An arginine projects from a helix of this Acidobacteriota L,D-transpeptidase, offering a binder a positive charge and a long stem to lie against. Farther along, glycines leave the helix backbone exposed. A nanobody covers this face, and a script edits it one swap at a time, always working from the current lead. Every structure and binding outcome here is computed, not measured.

The target: MITRRPFWLAILLLALTGCSRQPAPQAPDPQTILQAIPPADSAKYQHIRDMKKWRNPYLIVRADGVALYDSADSAEILVKPEDLLPTLARLPASYWPYGRVVAAQENDVRRFEQDGVAIRRNKGIVGGLLQGAHIAVEWVPAA

The starting nanobody: EVQLVESGGGLVQAGGSLRLSCVASGITISDHSMAWYRQPPGNERDWVATIADDVTLYADSVKGRFTVSRDNAKNTLYLQMNSLEPEDTATYYCWDFDSDIWGQGTLVTVSS

Folding the sequences together gives this model.
Amino acid sequence: MITRRPFWLAILLLALTGCSRQPAPQAPDPQTILQAIPPADSAKYQHIRDMKKWRNPYLIVRADGVALYDSADSAEILVKPEDLLPTLARLPASYWPYGRVVAAQENDVRRFEQDGVAIRRNKGIVGGLLQGAHIAVEWVPAA
Amino acid sequence: EVQLVESGGGLVQAGGSLRLSCVASGITISDHSMAWYRQPPGNERDWVATIADDVTLYADSVKGRFTVSRDNAKNTLYLQMNSLEPEDTATYYCWDFDSDIWGQGTLVTVSS
Repeated sequence: MITRRPFWLAILLLALTGCSRQPAPQAPDPQTILQAIPPADSAKYQHIRDMKKWRNPYLIVRADGVALYDSADSAEILVKPEDLLPTLARLPASYWPYGRVVAAQENDVRRFEQDGVAIRRNKGIVGGLLQGAHIAVEWVPAA
Repeated sequence: EVQLVESGGGLVQAGGSLRLSCVASGITISDHSMAWYRQPPGNERDWVATIADDVTLYADSVKGRFTVSRDNAKNTLYLQMNSLEPEDTATYYCWDFDSDIWGQGTLVTVSS
């Protein structure tokens, strides 16, 4: 007869044995992770005319935030400007064949004057964050 | 026509303070994202600070020592520089993201 030990005892023992006396490791900040990506190599991307061929991260600056665009399946992930660097830092190394560079396009759909101001604000925040992380930016004219 | 004019540079001893000004014409700075850059002698321009609406961002080398701000009534961008170090010696430029217009620059020299 196999007796099942109570699951709570296993959880308690794991919690006690999982209680490390070491300080909790600090997660590296996004800028430290991003700086491990090699510097931008313009020779690898300077001749790309069709942005469907762009393979590094591609950003769309909007009034409501910044969309990270995946050209392979036309999928977008909208993030707040303050979440941009953490989001980029989570991308696999395979997203950076050109080194530390992104393409960025502002959304040209201007339904109201306030949208223009919000887009300019978000472009400035995006530009400043990328400058602080030493990520080159290739600004693409809006479609 | 957009014009940006920097002023307030000069010679200052290490540990000192300076306040740079950038007077803008042809734009309303409250509607724009603006930045300060600096070019140390013989080097490339380095980003210093950005102001976008109520958001301010700083290069790691100046955080806690420099403050970017603006006075909308005077259409003027400021850079308050405290605890200056010799490594802060550079020509300082203001820049408007939208027009891609630079000022002529103002020289800051920090002596030890």

Numbering runs sequentially along each chain, with no antibody scheme.

The first trial is D53G in the binder's CDR2, where Asp53 rests against the target's Arg121 and forms a salt bridge with it. The result is a better predicted binder and becomes the current lead. Gly53 only grazes Arg121, so the contacts don't explain the gain. Perhaps the loop benefits from glycine's flexibility or small size.

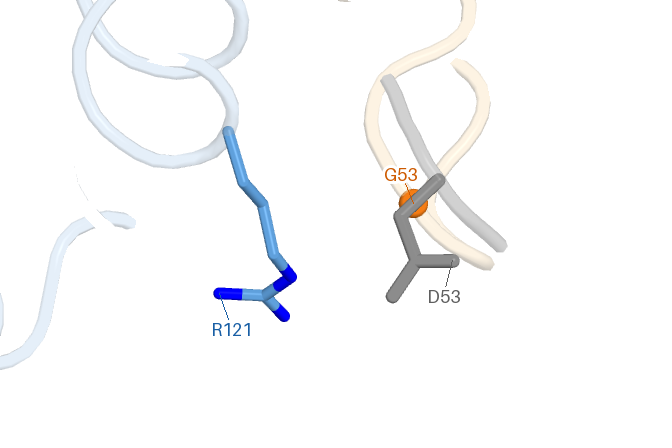
D53G beside the target's Arg121, with the old side chain in gray, the new residue in orange and the target in blue. These views use one predicted model apiece and draw its polar contacts as dashes; some don't hold up in repeat predictions, and the text doesn't count them.

Next, L57F replaces a CDR2 leucine that lies on the target's Ile125, Gly128 and Leu129. The predicted effect is neutral, and leucine stays. Phenylalanine covers the same hydrophobic patch. Elsewhere, the binder's His32 gains contact with the target's Arg120 while its Val55 loses Ile125, among other shifts that may cancel out.

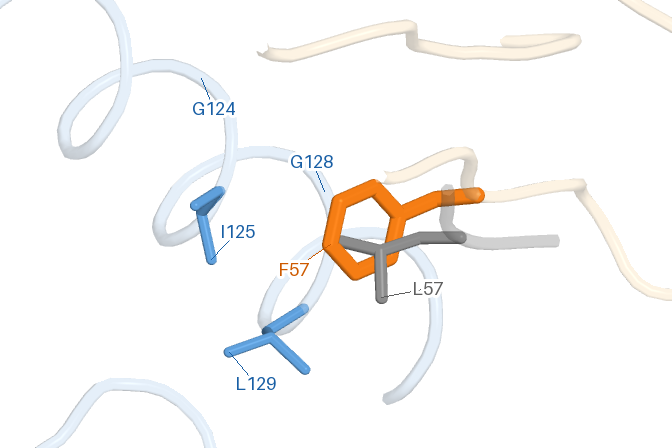
L57F with the target's Gly124, Ile125, Gly128 and Leu129.

In CDR1, S33A removes the hydroxyl of a serine that hydrogen-bonds to the backbone of the target's Arg120. By the model, the variant is about as likely to bind, and it is set aside. Alanine just brushes the target's Arg120 and Gly124, suggesting that the hydrogen bond contributes little at this stage.

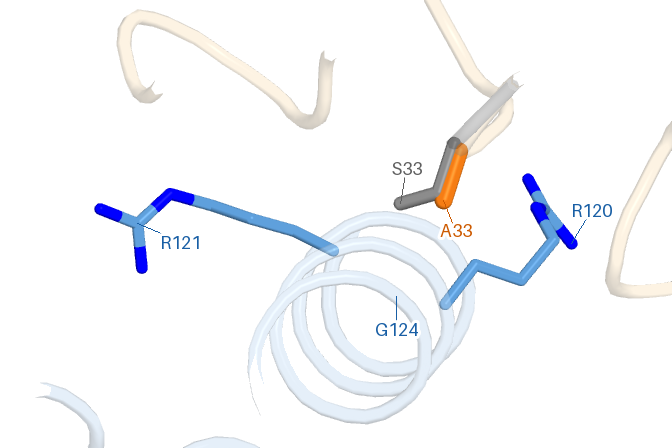
S33A near the target's Arg120, Arg121 and Gly124.

D54G takes away the CDR2 aspartate next to Gly53, which has its own salt bridge to the target's Arg121. The predicted effect is strongly negative, so Asp54 remains. The model can no longer place the nanobody reliably. With Asp53 already gone, this may be the charge the loop needs opposite Arg121.

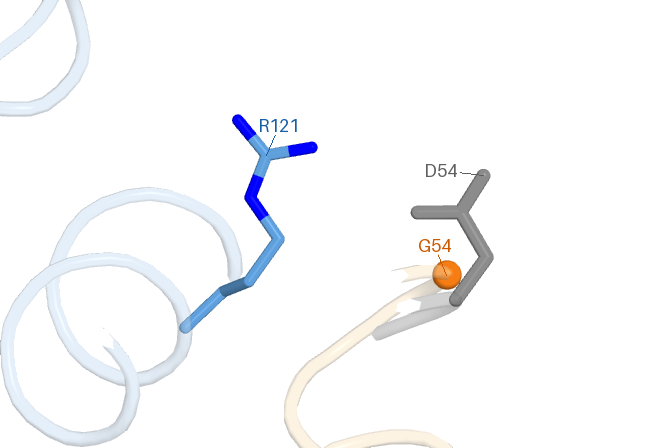
D54G beside the target's Arg121.

Over in CDR3, F97Y adds a hydroxyl to a ring that sits against the target's Lys123 and Gly124. This design is more likely to bind, by the model, and the swap joins D53G in the current lead. Tyr97 keeps those contacts, reaches the target's Gly127 and makes a backbone hydrogen bond with Lys123. The binder's His32 and Thr50 also meet the helix, although its Asp98 loses a salt bridge to the target's Arg120. The gain may come from a ring better seated on the flat glycine surface.

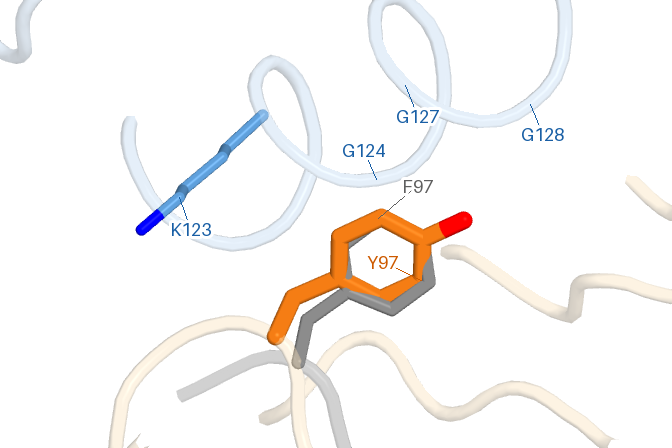
F97Y with the target's Lys123, Gly124, Gly127 and Gly128.

V55S puts a small polar residue in place of the CDR2 valine touching the target's Ile125. It gives a much poorer predicted binder and is dropped. Serine still touches Ile125, so contacts alone don't account for the fall. A hydroxyl is plausibly a worse neighbor for isoleucine than valine's methyl groups are, or valine may help shape the loop.

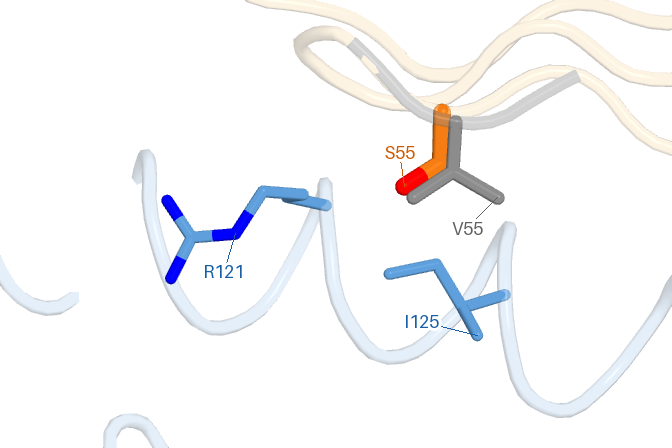
V55S near the target's Arg121 and Ile125.

D31E lengthens a CDR1 aspartate that leans on the target's Val117 and makes a backbone hydrogen bond with Arg120. Predicted binding is essentially unchanged, and the current lead stands. Glutamate keeps both contacts and adds a salt bridge to Arg120, which may be worth little where water competes for the charges.

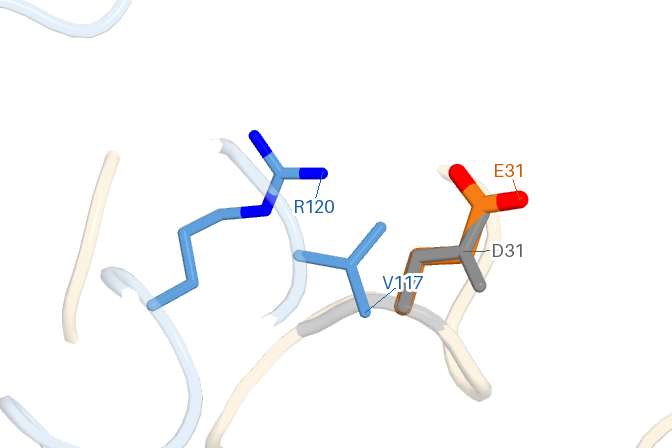
D31E with the target's Val117 and Arg120.

G53R installs a long, positive side chain where the binder's glycine only skims the target's Arg121. By the model, this nanobody is far less likely to bind, so glycine is retained. No dependable complex emerges. Repulsion between the arginines is a likely cause, and crowding would also fit glycine's advantage over aspartate.

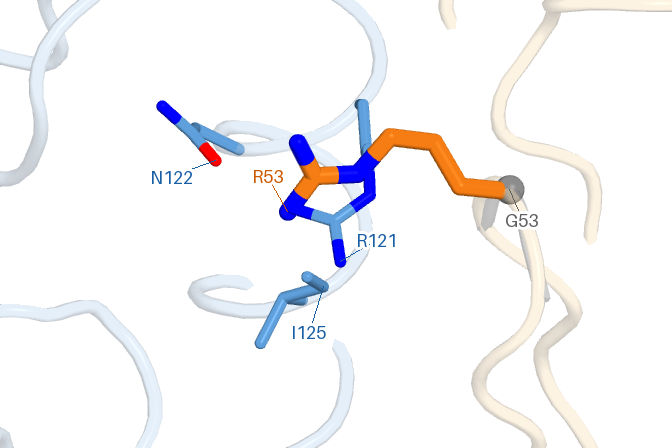
G53R laid onto the earlier design's pose, near the target's Arg121, Asn122 and Ile125.

The binder's Thr50, in CDR2, sits against the target's Gly124, and T50E makes it longer and negatively charged. The predicted effect is negative and large, and the swap is discarded. The model finds no convincing placement, possibly because a carboxylate would be buried against the helix without a partner.

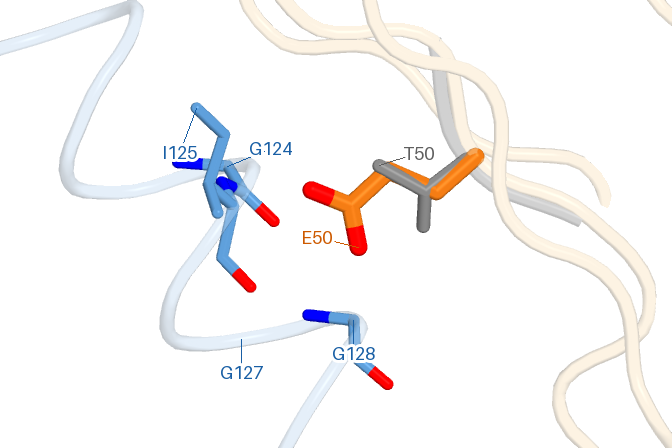
T50E laid onto the earlier design's pose, with the target's Gly124, Ile125, Gly127 and Gly128.

Back in CDR1, D31Y puts an aromatic ring where aspartate meets the target's Val117 and Arg120. The variant is neither a better nor a poorer predicted binder, and Asp31 stays. Tyrosine preserves the Val117 contact and the backbone hydrogen bond, neither of which seems to need a particular side chain.

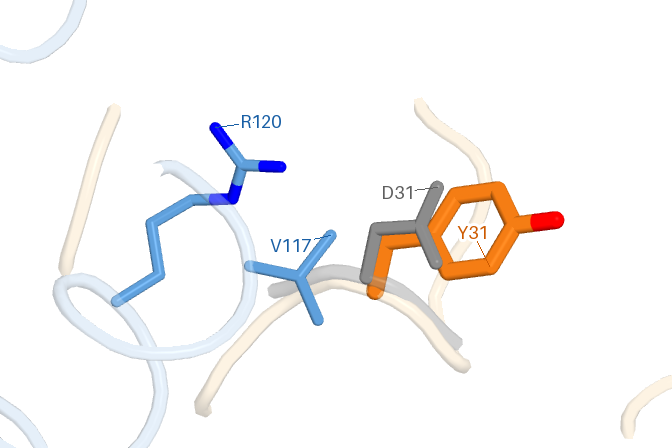
D31Y with the target's Val117 and Arg120.

T50Y brings a large, uncharged ring to the binder's threonine site facing the target's Gly124. Binding becomes much less likely, by the model, and threonine is kept. The complex cannot be modelled with confidence. Since glutamate and tyrosine differ in charge but are both larger than threonine, lack of room is the simplest inference.

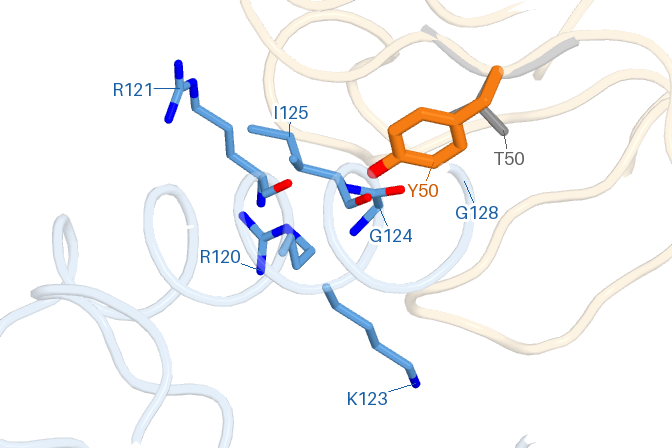
T50Y laid onto the earlier design's pose, with target residues including Lys123, Gly124 and Ile125.

L57Y replaces the CDR2 leucine, which in the current lead touches the target's Gly128 and Leu129. Here the predicted effect is positive, and the swap is carried forward with D53G and F97Y. Tyr57 spans those residues and Ile125, which the binder's Val55 no longer touches. In CDR1, His32 gains a hydrogen bond to the target's Arg120, and Ser33 bonds to the backbone of Arg121 and Gly124. Phenylalanine brought no gain, so the hydroxyl may matter, but it has no evident partner and that trial used an earlier lead.

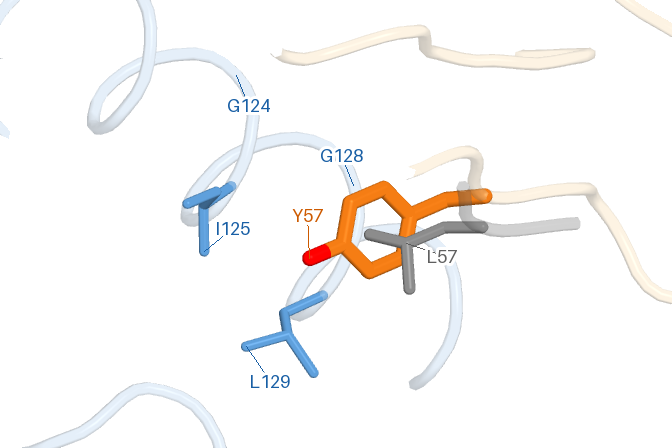
L57Y with the target's Gly124, Ile125, Gly128 and Leu129.

Y57W enlarges the binder ring now covering the target's Ile125, Gly128 and Leu129. A far poorer predicted binder results, and tyrosine stays. The model settles on no trustworthy arrangement, perhaps because tryptophan's fused rings are too broad for this patch.

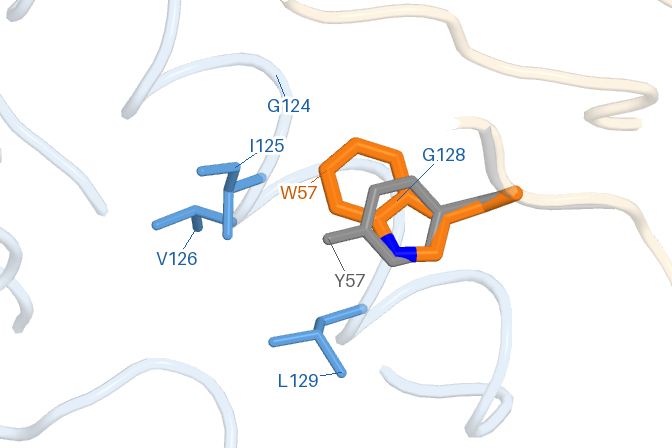
Y57W laid onto the earlier design's pose, with target residues including Ile125, Gly128 and Leu129.

D31E returns, now with Tyr57 in place and the binder's Asp31 still against the target's Val117 and Arg120. The predicted effect is negligible, and the swap is not adopted. Glutamate again forms a salt bridge with Arg120 but also approaches the target's Glu113, whose like charge may offset any benefit.

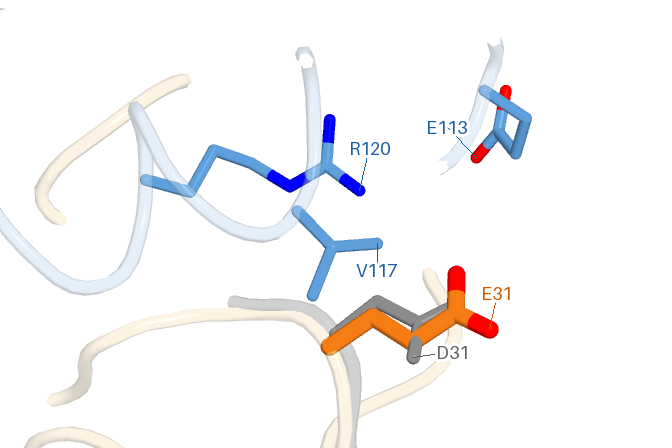
D31E with the target's Glu113, Val117 and Arg120.

Y57A trims the binder's tyrosine, lying across the target's Ile125, Gly128 and Leu129, to a methyl group. The model rates this variant much less likely to bind, leaving the current lead unchanged. Its position on the target is uncertain, and alanine is probably too short to cover the hydrophobic patch.

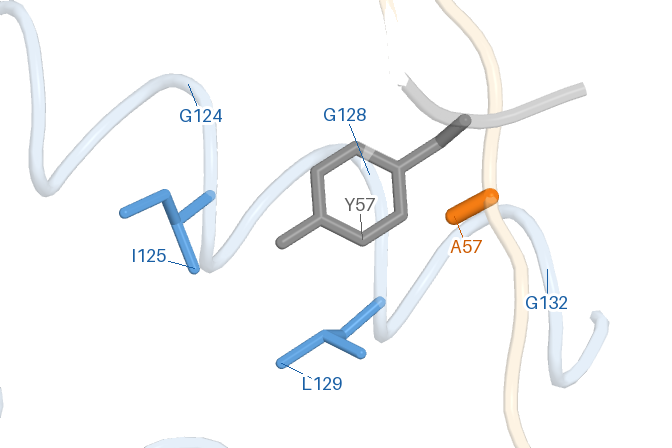
Y57A with the target's Gly124, Ile125, Gly128, Leu129 and Gly132.

The best design overall carries D53G, F97Y and L57Y. It is a far better predicted binder than the starting nanobody, with a confidently modelled interface.

Its sequence: EVQLVESGGGLVQAGGSLRLSCVASGITISDHSMAWYRQPPGNERDWVATIAGDVTYYADSVKGRFTVSRDNAKNTLYLQMNSLEPEDTATYYCWDYDSDIWGQGTLVTVSS

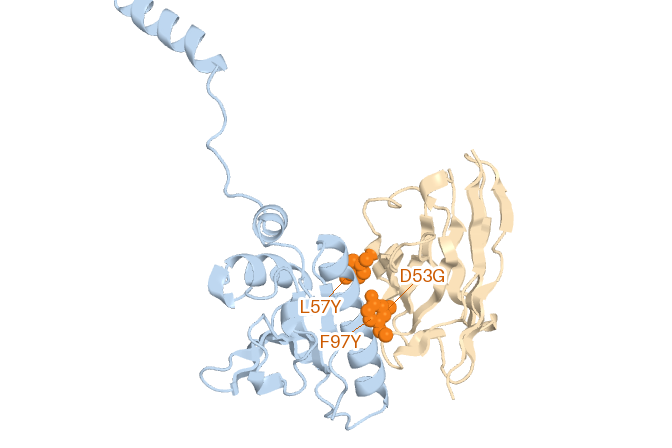
The whole final complex, with the target in pale blue, the binder in pale orange and the side chains that differ from the start as orange spheres.

Against this target, the predictions favor a tyrosine at binder position 97, lying over the target's Lys123, Gly124 and Gly127, touching Trp139 and hydrogen-bonding to Gln131. They favor another at position 57, across the target's Ile125, Gly128 and Leu129. Nearby, the binder does best with compact residues: threonine at 50 and glycine at 53.

Polar contacts surround this core. The binder's His32 and Ser33 hydrogen-bond to the helix around the target's Arg120, and its Asp98 pairs with the target's Arg110 and Lys123. Framework residues Tyr37, Trp47 and Asp60 meet the target around Gln131, Gly132 and His134. Binder position 31 accepts aspartate, glutamate or tyrosine about equally.

The predictions also favor keeping the binder's Asp54 and Val55, since replacing either was costly in earlier leads, even though neither is a clear contact in the final complex. They argue against bulk at 50, arginine at 53, and anything as large as tryptophan or as small as alanine at 57.